Scientist: I'm starting from an antibody Fv, a heavy and a light variable domain, against UPF0235 protein ENL64_08890 from Anaerolineae bacterium. The stretch shown may be one domain of that protein.
Target: MKTLNWVGEDAFPVWVKPRAGRDQVIGLREGALHVALKSPPVEGRANEALLRFLAEVLEVRPGQVALVSGERSRHKVVRISGLAPEELRRRLEAVLRQVGGGEERHV
Starting design: VH: QVQLVESGGGVVQPGRSLRLSCAASGFTFDDYSMHWVRQTTGKGLEWVAIISWGGSVQYYADSVKGRLTISRDNSKNTLYLQMNSLRVEDTALYYCARQGFDESYELIGLDIWGQGTMVTVSS VL: DIQMTQSPSTLSASVGDRVTITCRASQSIGDYLAWYQQKPGKAPNLLIYKASSLHSGVPSRFSGSGSGTEFTLTISSLQPDDFATYYCQQRYFGRTFGQGTRVEIK
How does it sit on the target?

Colleague: Everything we discuss, poses and effects alike, is a structural model's likely but unverified prediction, not a measurement. Residues are numbered sequentially along each chain. H: and L: mark the binder's chains, and a residue without a prefix is the target's.

In the model, the heavy chain's second loop covers the helix around Glu56. H:Trp53 lies against Arg52, Ala55, Glu56 and Pro62, while H:Ser52, H:Gly54, H:Gly55 and H:Ser56 all hydrogen-bond to Glu56. H:Asp31 forms a salt bridge with Arg61, and H:Tyr105 reaches Arg61 and Arg91. The light chain sits over a second helix: L:Tyr32 and L:Arg91 meet Glu87 and Arg90, and L:Phe93 rests on Arg97. This design is the first template.

Scientist: First step: H:p.Val57Trp. H:Val57 nestles against Phe53, Glu56 and Val57. Does the substitution weaken or strengthen the grip on the target?

Colleague: It is predicted to weaken it greatly, so the template stays. The model no longer places the binder with any confidence, so there are no new contacts to read. Probably tryptophan is too bulky for a spot that valine fills.

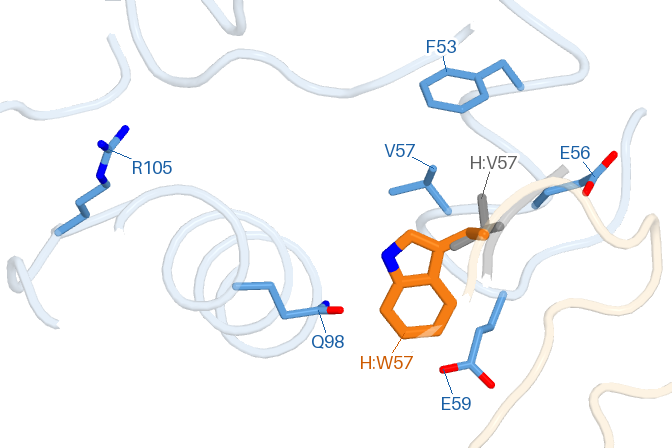
Close-up of H:p.Val57Trp, with the old side chain in gray, the new one in orange and the target's Phe53, Glu56, Val57, Glu59, Gln98 and Arg105 in blue. Only one of the repeated predictions is pictured each time, with dashes for its possible hydrogen bonds; the text goes by what most predictions agree on, which may be fewer bonds.

Scientist: Next, H:p.Ser104Ala, in the third heavy loop. H:Ser104 only grazes Gly82. Can I order it without worrying about losing binding?

Colleague: Yes, binding is expected to hold steady, though the template is kept. H:Ala104 grazes Gly82 just as lightly. Elsewhere, H:Tyr105 loses its hydrogen bonds to Arg61 and Arg91, and the backbone of L:Tyr92 gains one to Arg90. The side chain does little here, which likely explains the tolerance.

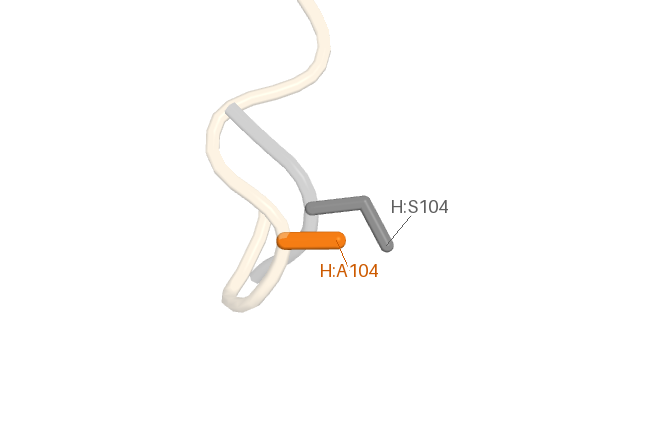
Close-up of H:p.Ser104Ala, where no target residue is close enough to be drawn.

Scientist: Now three substitutions in one step: H:p.Ser33Asn, H:p.Gly54Arg and L:p.Phe93Leu. H:Ser33 lightly touches Glu59, the backbone of H:Gly54 hydrogen-bonds to Glu56, and L:Phe93 lies on Arg97. Which way does affinity shift?

Colleague: Sharply downward, by the prediction, and the template is unchanged. The binding pose becomes unreliable, so none of the three new residues has contacts to report. The step can't say which substitution is at fault. One suspicion is that a long arginine crowds the place of a glycine.

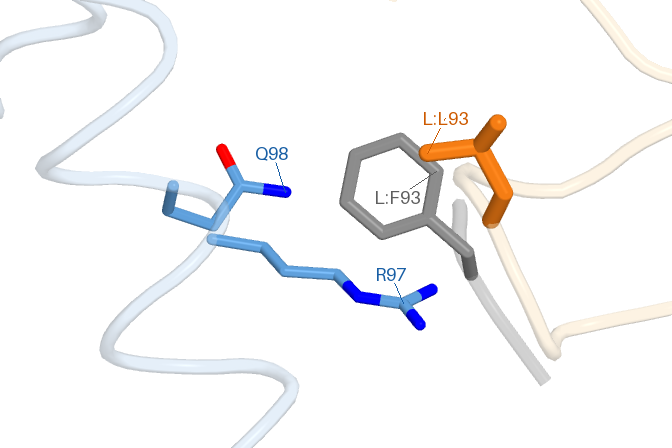
Close-up of L:p.Phe93Leu, the variant laid onto the earlier design's pose, with the target's Arg97 and Gln98.

Scientist: Then H:p.Gly55Ala alone. The backbone of H:Gly55 hydrogen-bonds to Glu56. Is the change deleterious to binding?

Colleague: No, it is predicted to be neutral, and the template stays. H:Ala55 keeps the backbone hydrogen bond to Glu56, while H:Tyr105 loses its hydrogen bond to Arg61. A methyl group is a small addition, and it seems to be accommodated.

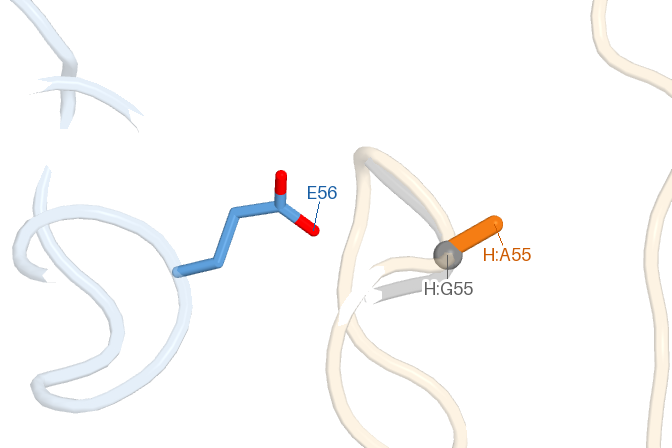
Close-up of H:p.Gly55Ala, with the target's Glu56.

Scientist: Another triple step: H:p.Ser56Asn, H:p.Tyr59Arg and H:p.Tyr105Asp. H:Ser56 hydrogen-bonds to Glu56 through both backbone and side chain. H:Tyr59 lies on Gln98. H:Tyr105 covers Arg61 and Gln64, with hydrogen bonds to Arg61 and, from its backbone, to Arg91. Stronger or weaker?

Colleague: Much weaker, as modelled, so the template carries on. The model can't settle on a pose, and the blame can't be divided among the three. Two aromatic side chains disappear together, which may be part of the trouble.

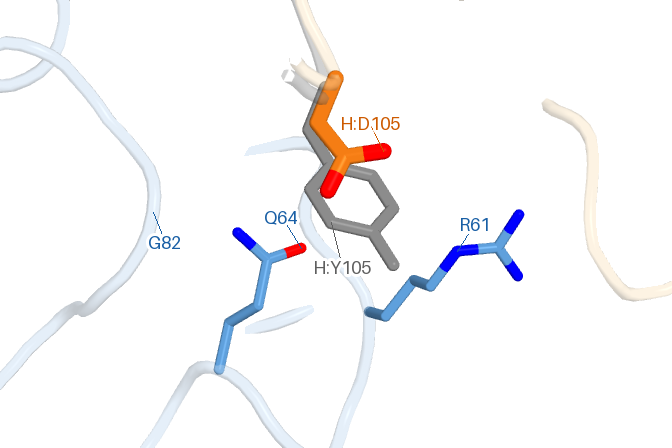
Close-up of H:p.Tyr105Asp, the variant laid onto the earlier design's pose, with the target's Arg61, Gln64 and Gly82.

Scientist: On the light chain, L:p.Tyr32Glu. L:Tyr32 lies against Glu87 and Arg90 and hydrogen-bonds to both. Could I order this one safely?

Colleague: Yes, binding is predicted to improve, and this becomes the new template. L:Glu32 forms a salt bridge with Arg90, and neighbouring L:Asp31 gains one too. L:Tyr92 moves from Arg90 to Arg97, while H:Tyr105 lets go of Arg61 and keeps only its backbone hydrogen bond to Arg91. The likely reason is charge: an acid suits an arginine.

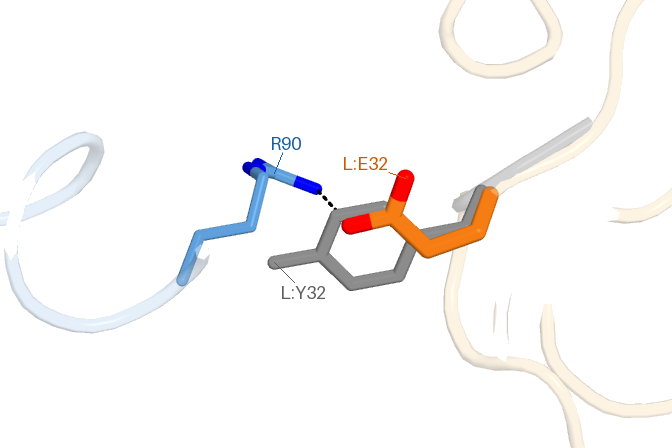
Close-up of L:p.Tyr32Glu, the old binder laid onto the new pose, with the target's Arg90.

Scientist: On that template, H:p.Ser52Tyr. H:Ser52 touches Glu56 and hydrogen-bonds to it. In which direction does affinity go?

Colleague: Steeply downward, the model predicts, and the template holds. No dependable pose remains to show what H:Tyr52 would touch. Size is the probable problem, since serine is small and tyrosine is not.

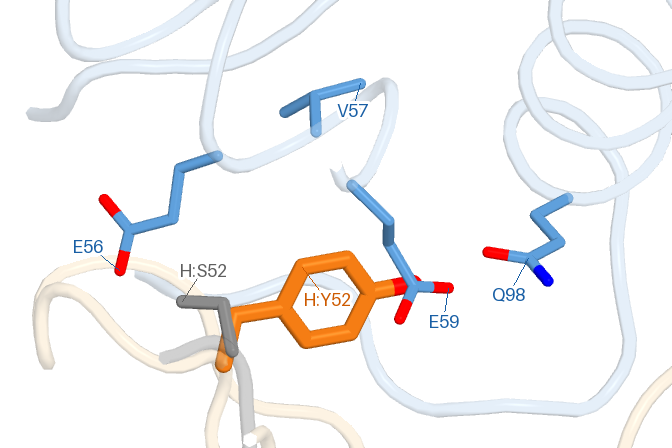
Close-up of H:p.Ser52Tyr, with the target's Glu56, Val57, Glu59 and Gln98.

Scientist: The same position again, in company: H:p.Ser52His, H:p.Tyr105Asp and L:p.Gln27Asp. H:Ser52 has the contacts we just covered, H:Tyr105 has its backbone hydrogen bond to Arg91, and L:Gln27 just brushes Arg105. Is the set deleterious?

Colleague: Yes, strongly so by prediction, and the template remains. The pose is again too uncertain to give new contacts. The three can't be separated, though histidine is also much larger than serine, so crowding at H:52 is a plausible contributor.

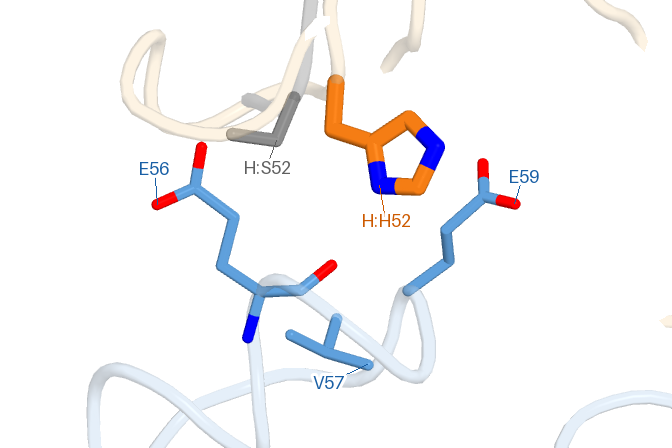
Close-up of H:p.Ser52His, with the target's Glu56, Val57 and Glu59.

Scientist: H:p.Glu106Pro next. H:Glu106 lies against Glu87, two negative charges side by side. Does swapping it weaken or strengthen the grip?

Colleague: Neither; the grip is predicted to be essentially unchanged, and the template is kept. H:Pro106 makes only a slight contact with Arg91. Perhaps losing the like charge and losing the contact with Glu87 cancel out.

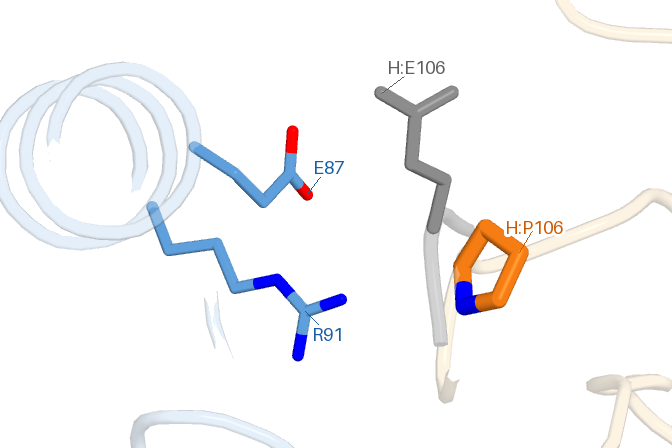
Close-up of H:p.Glu106Pro, with the target's Glu87 and Arg91.

Scientist: Now H:p.Tyr105Glu by itself. The old residue's listed contact is the backbone hydrogen bond to Arg91. Can I order it without losing binding?

Colleague: No, a large drop is predicted, and the template stays. The model has no trustworthy pose for H:Glu105. This is puzzling, because an acid near Arg61 and Arg91 might be expected to help. The contacts don't explain it.

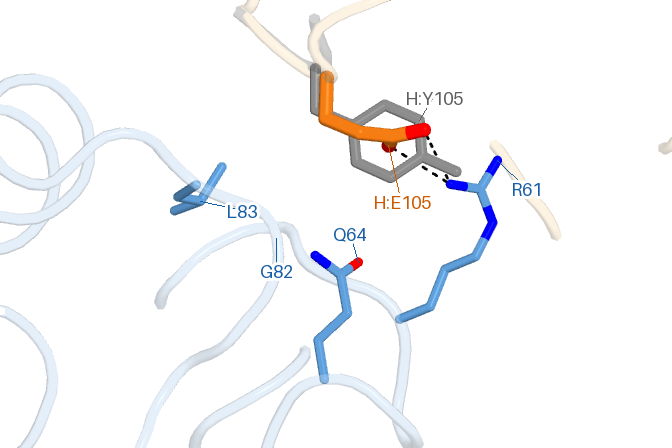
Close-up of H:p.Tyr105Glu, with the target's Arg61, Gln64, Gly82 and Leu83.

Scientist: H:p.Trp53Asp, then. H:Trp53 spreads over Arg52, Ala55, Glu56 and Pro62, and its side chain hydrogen-bonds to the backbone of Val60. Where does affinity go?

Colleague: Far downward, according to the prediction, so the template is unchanged. Confidence in the pose is lost, and with it any view of new contacts. Aspartate is small and charged, so it likely can't replace the broad aromatic surface.

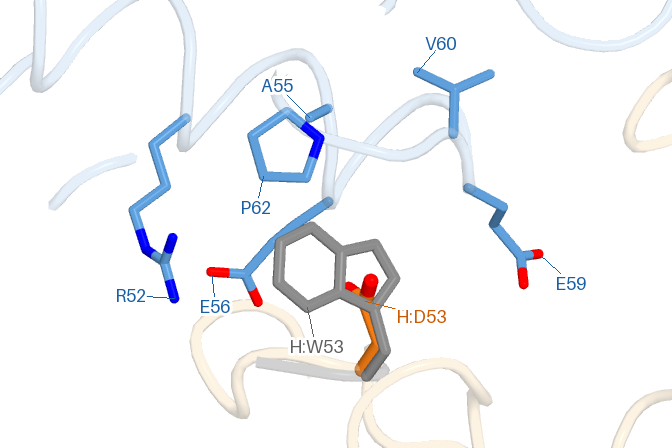
Close-up of H:p.Trp53Asp, the variant laid onto the earlier design's pose, with the target's Arg52, Ala55, Glu56, Glu59, Val60 and Pro62.

Scientist: Three together: H:p.Ser56Ala, H:p.Val57Ile and L:p.Phe93Arg. H:Ser56 hydrogen-bonds to Glu56 through backbone and side chain, H:Val57 fits against Phe53, Glu56 and Val57, and L:Phe93 covers Arg97, Gln98, Gly101 and Gly102. Is this deleterious?

Colleague: Yes, severely, in the prediction, and the template continues. The modelled pose can't be relied on, so the new contacts are unknown and the three effects are tangled. L:Arg93 would bring positive charge towards Arg97, a possible factor.

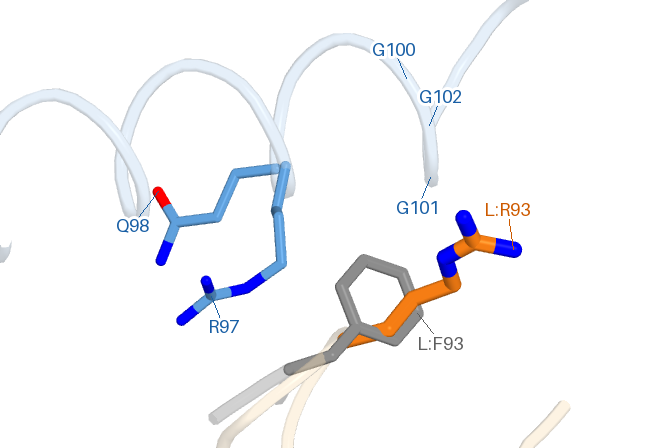
Close-up of L:p.Phe93Arg, with the target's Arg97, Gln98, Gly100, Gly101 and Gly102.

Scientist: H:p.Asp31Val would remove the salt bridge between H:Asp31 and Arg61. Does that loosen the grip?

Colleague: Not noticeably; the model expects it to be about the same, and the template stays. H:Val31 still rests against Arg61. That contact may make up for the lost charge pairing.

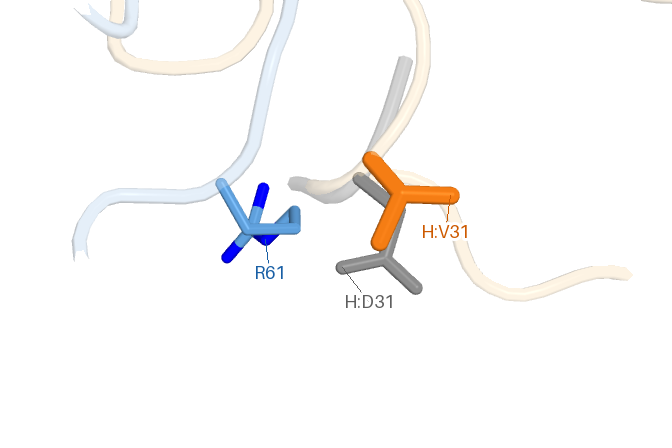
Close-up of H:p.Asp31Val, with the target's Arg61.

Scientist: Back to H:105 with the opposite charge: H:p.Tyr105Arg. The tyrosine still has its backbone hydrogen bond to Arg91. Is this one safe to order?

Colleague: Yes, binding is predicted to improve by a large margin, and this is the new template. The backbone hydrogen bond to Arg91 survives, yet H:Arg105 ends up near Arg61, a like charge. The listed contacts don't account for the gain.

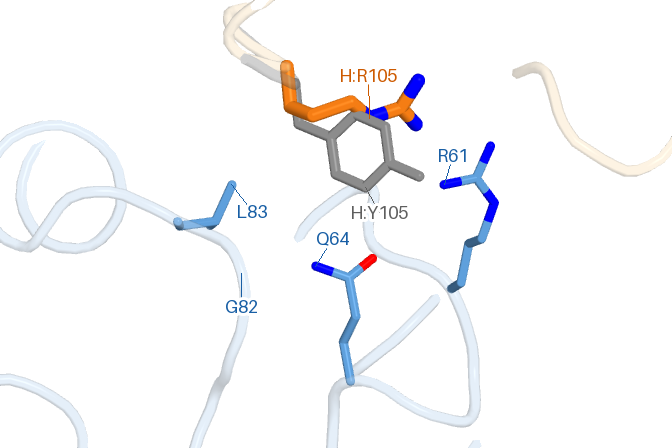
Close-up of H:p.Tyr105Arg, with the target's Arg61, Gln64, Gly82 and Leu83.

Scientist: Three more on top of that: H:p.Asp31Glu, H:p.Ser56Arg and H:p.Glu106Thr. H:Asp31 has its salt bridge with Arg61, H:Ser56 its hydrogen bonds to Glu56, and H:Glu106 its uneasy place against Glu87. Predict the direction.

Colleague: Upward; affinity is expected to rise, and the trio joins the template. H:Arg56 keeps the backbone hydrogen bond to Glu56, adds a salt bridge to it and lies along Arg52, despite the like charge. H:Glu31 touches Arg61, H:Thr106 touches Glu87, and L:Lys50 now reaches Arg90. The new salt bridge is an attractive explanation, but this step can't assign the credit.

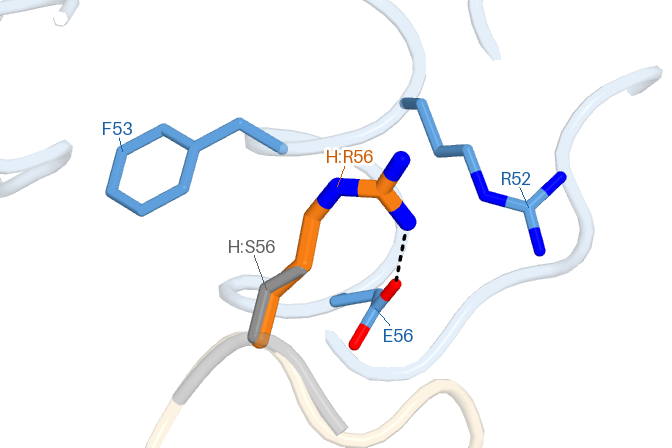
Close-up of H:p.Ser56Arg, with the target's Arg52, Phe53 and Glu56.

Scientist: Does H:p.Thr106Pro harm binding? H:Thr106 sits against Glu87.

Colleague: Yes, it is predicted to be deleterious, and the template keeps threonine. H:Pro106 has only a faint contact with Glu87. Threonine is polar and proline is not, which may matter beside a glutamate.

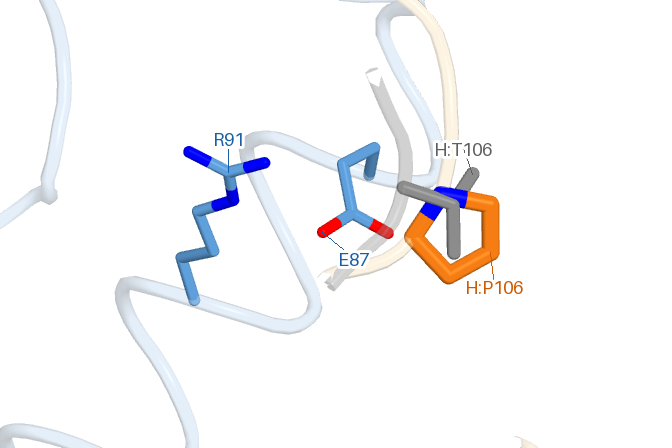
Close-up of H:p.Thr106Pro, with the target's Glu87 and Arg91.

Scientist: L:p.Lys50Gln would take away a positive charge that lies against Arg90. Stronger or weaker?

Colleague: Neither, by the prediction; the grip is about the same and the template stays. L:Gln50 still lies against Arg90. Relieving the like charge seems to bring little here.

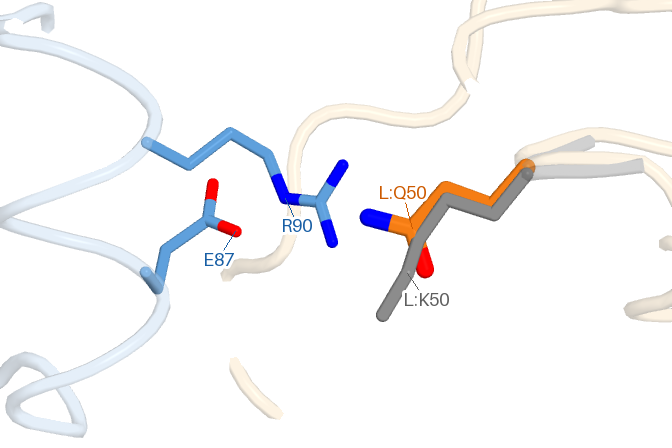
Close-up of L:p.Lys50Gln, with the target's Glu87 and Arg90.

Scientist: And H:p.Glu31Asp, which restores the original residue? H:Glu31 currently touches Arg61.

Colleague: You could order it expecting binding to hold steady, but the template keeps glutamate. H:Asp31 regains the salt bridge with Arg61. The two acids differ only in length, and that seems to matter little here.

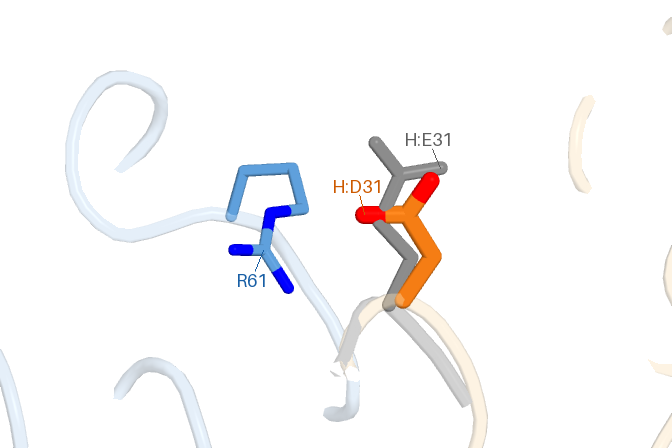
Close-up of H:p.Glu31Asp, with the target's Arg61.

Scientist: So which design is the overall best?

Colleague: The one carrying L:p.Tyr32Glu, H:p.Tyr105Arg, H:p.Asp31Glu, H:p.Ser56Arg and H:p.Glu106Thr. It is predicted to bind far better than the starting design, though whether it really binds is unknown.
Final design: VH: QVQLVESGGGVVQPGRSLRLSCAASGFTFDEYSMHWVRQTTGKGLEWVAIISWGGRVQYYADSVKGRLTISRDNSKNTLYLQMNSLRVEDTALYYCARQGFDESRTLIGLDIWGQGTMVTVSS VL: DIQMTQSPSTLSASVGDRVTITCRASQSIGDELAWYQQKPGKAPNLLIYKASSLHSGVPSRFSGSGSGTEFTLTISSLQPDDFATYYCQQRYFGRTFGQGTRVEIK

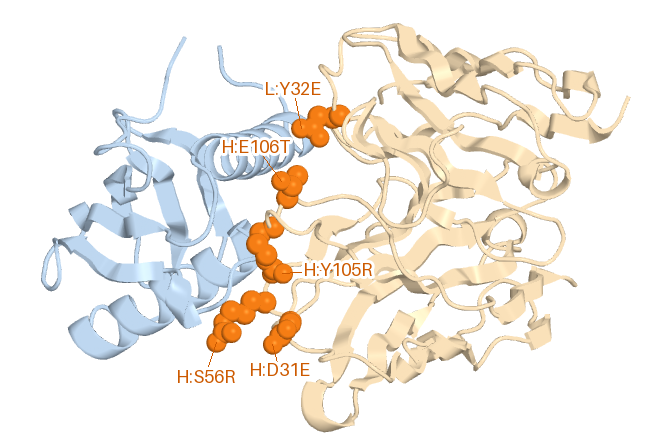
The whole final complex, with the target in pale blue, the binder in pale orange, and the side chains that differ from the start as orange spheres.

Scientist: What does this target want from a binder?

Colleague: The predictions favor a heavy chain whose second loop fits closely around Glu56. Keep the broad aromatic at H:53, where aspartate alone is predicted to be ruinous. Keep H:52 small, since tyrosine alone fails there, and keep valine at H:57, where tryptophan alone fails. H:55 tolerates alanine. Arginine at H:56 looks promising because it can pair with Glu56, but it was only tried alongside other substitutions.

In the third heavy loop, H:105 favors arginine strongly and rejects glutamate, even though the contacts don't say why. At H:106, threonine is favored over proline, while proline and glutamate came out level in an earlier template.

On the light chain, an acid at L:32 suits Arg90. An aromatic at L:93 covers Arg97 and is worth keeping, with some doubt, because its replacements were only tried in groups. H:31, H:104 and L:50 look forgiving, so they are poor places to seek large gains.

What to avoid is bulk where the second heavy loop meets the helix, and an acid at H:105. Matching charges is a useful guide on this arginine-rich surface, but an unreliable one: it fits L:32, makes little difference at H:31 and fails at H:105.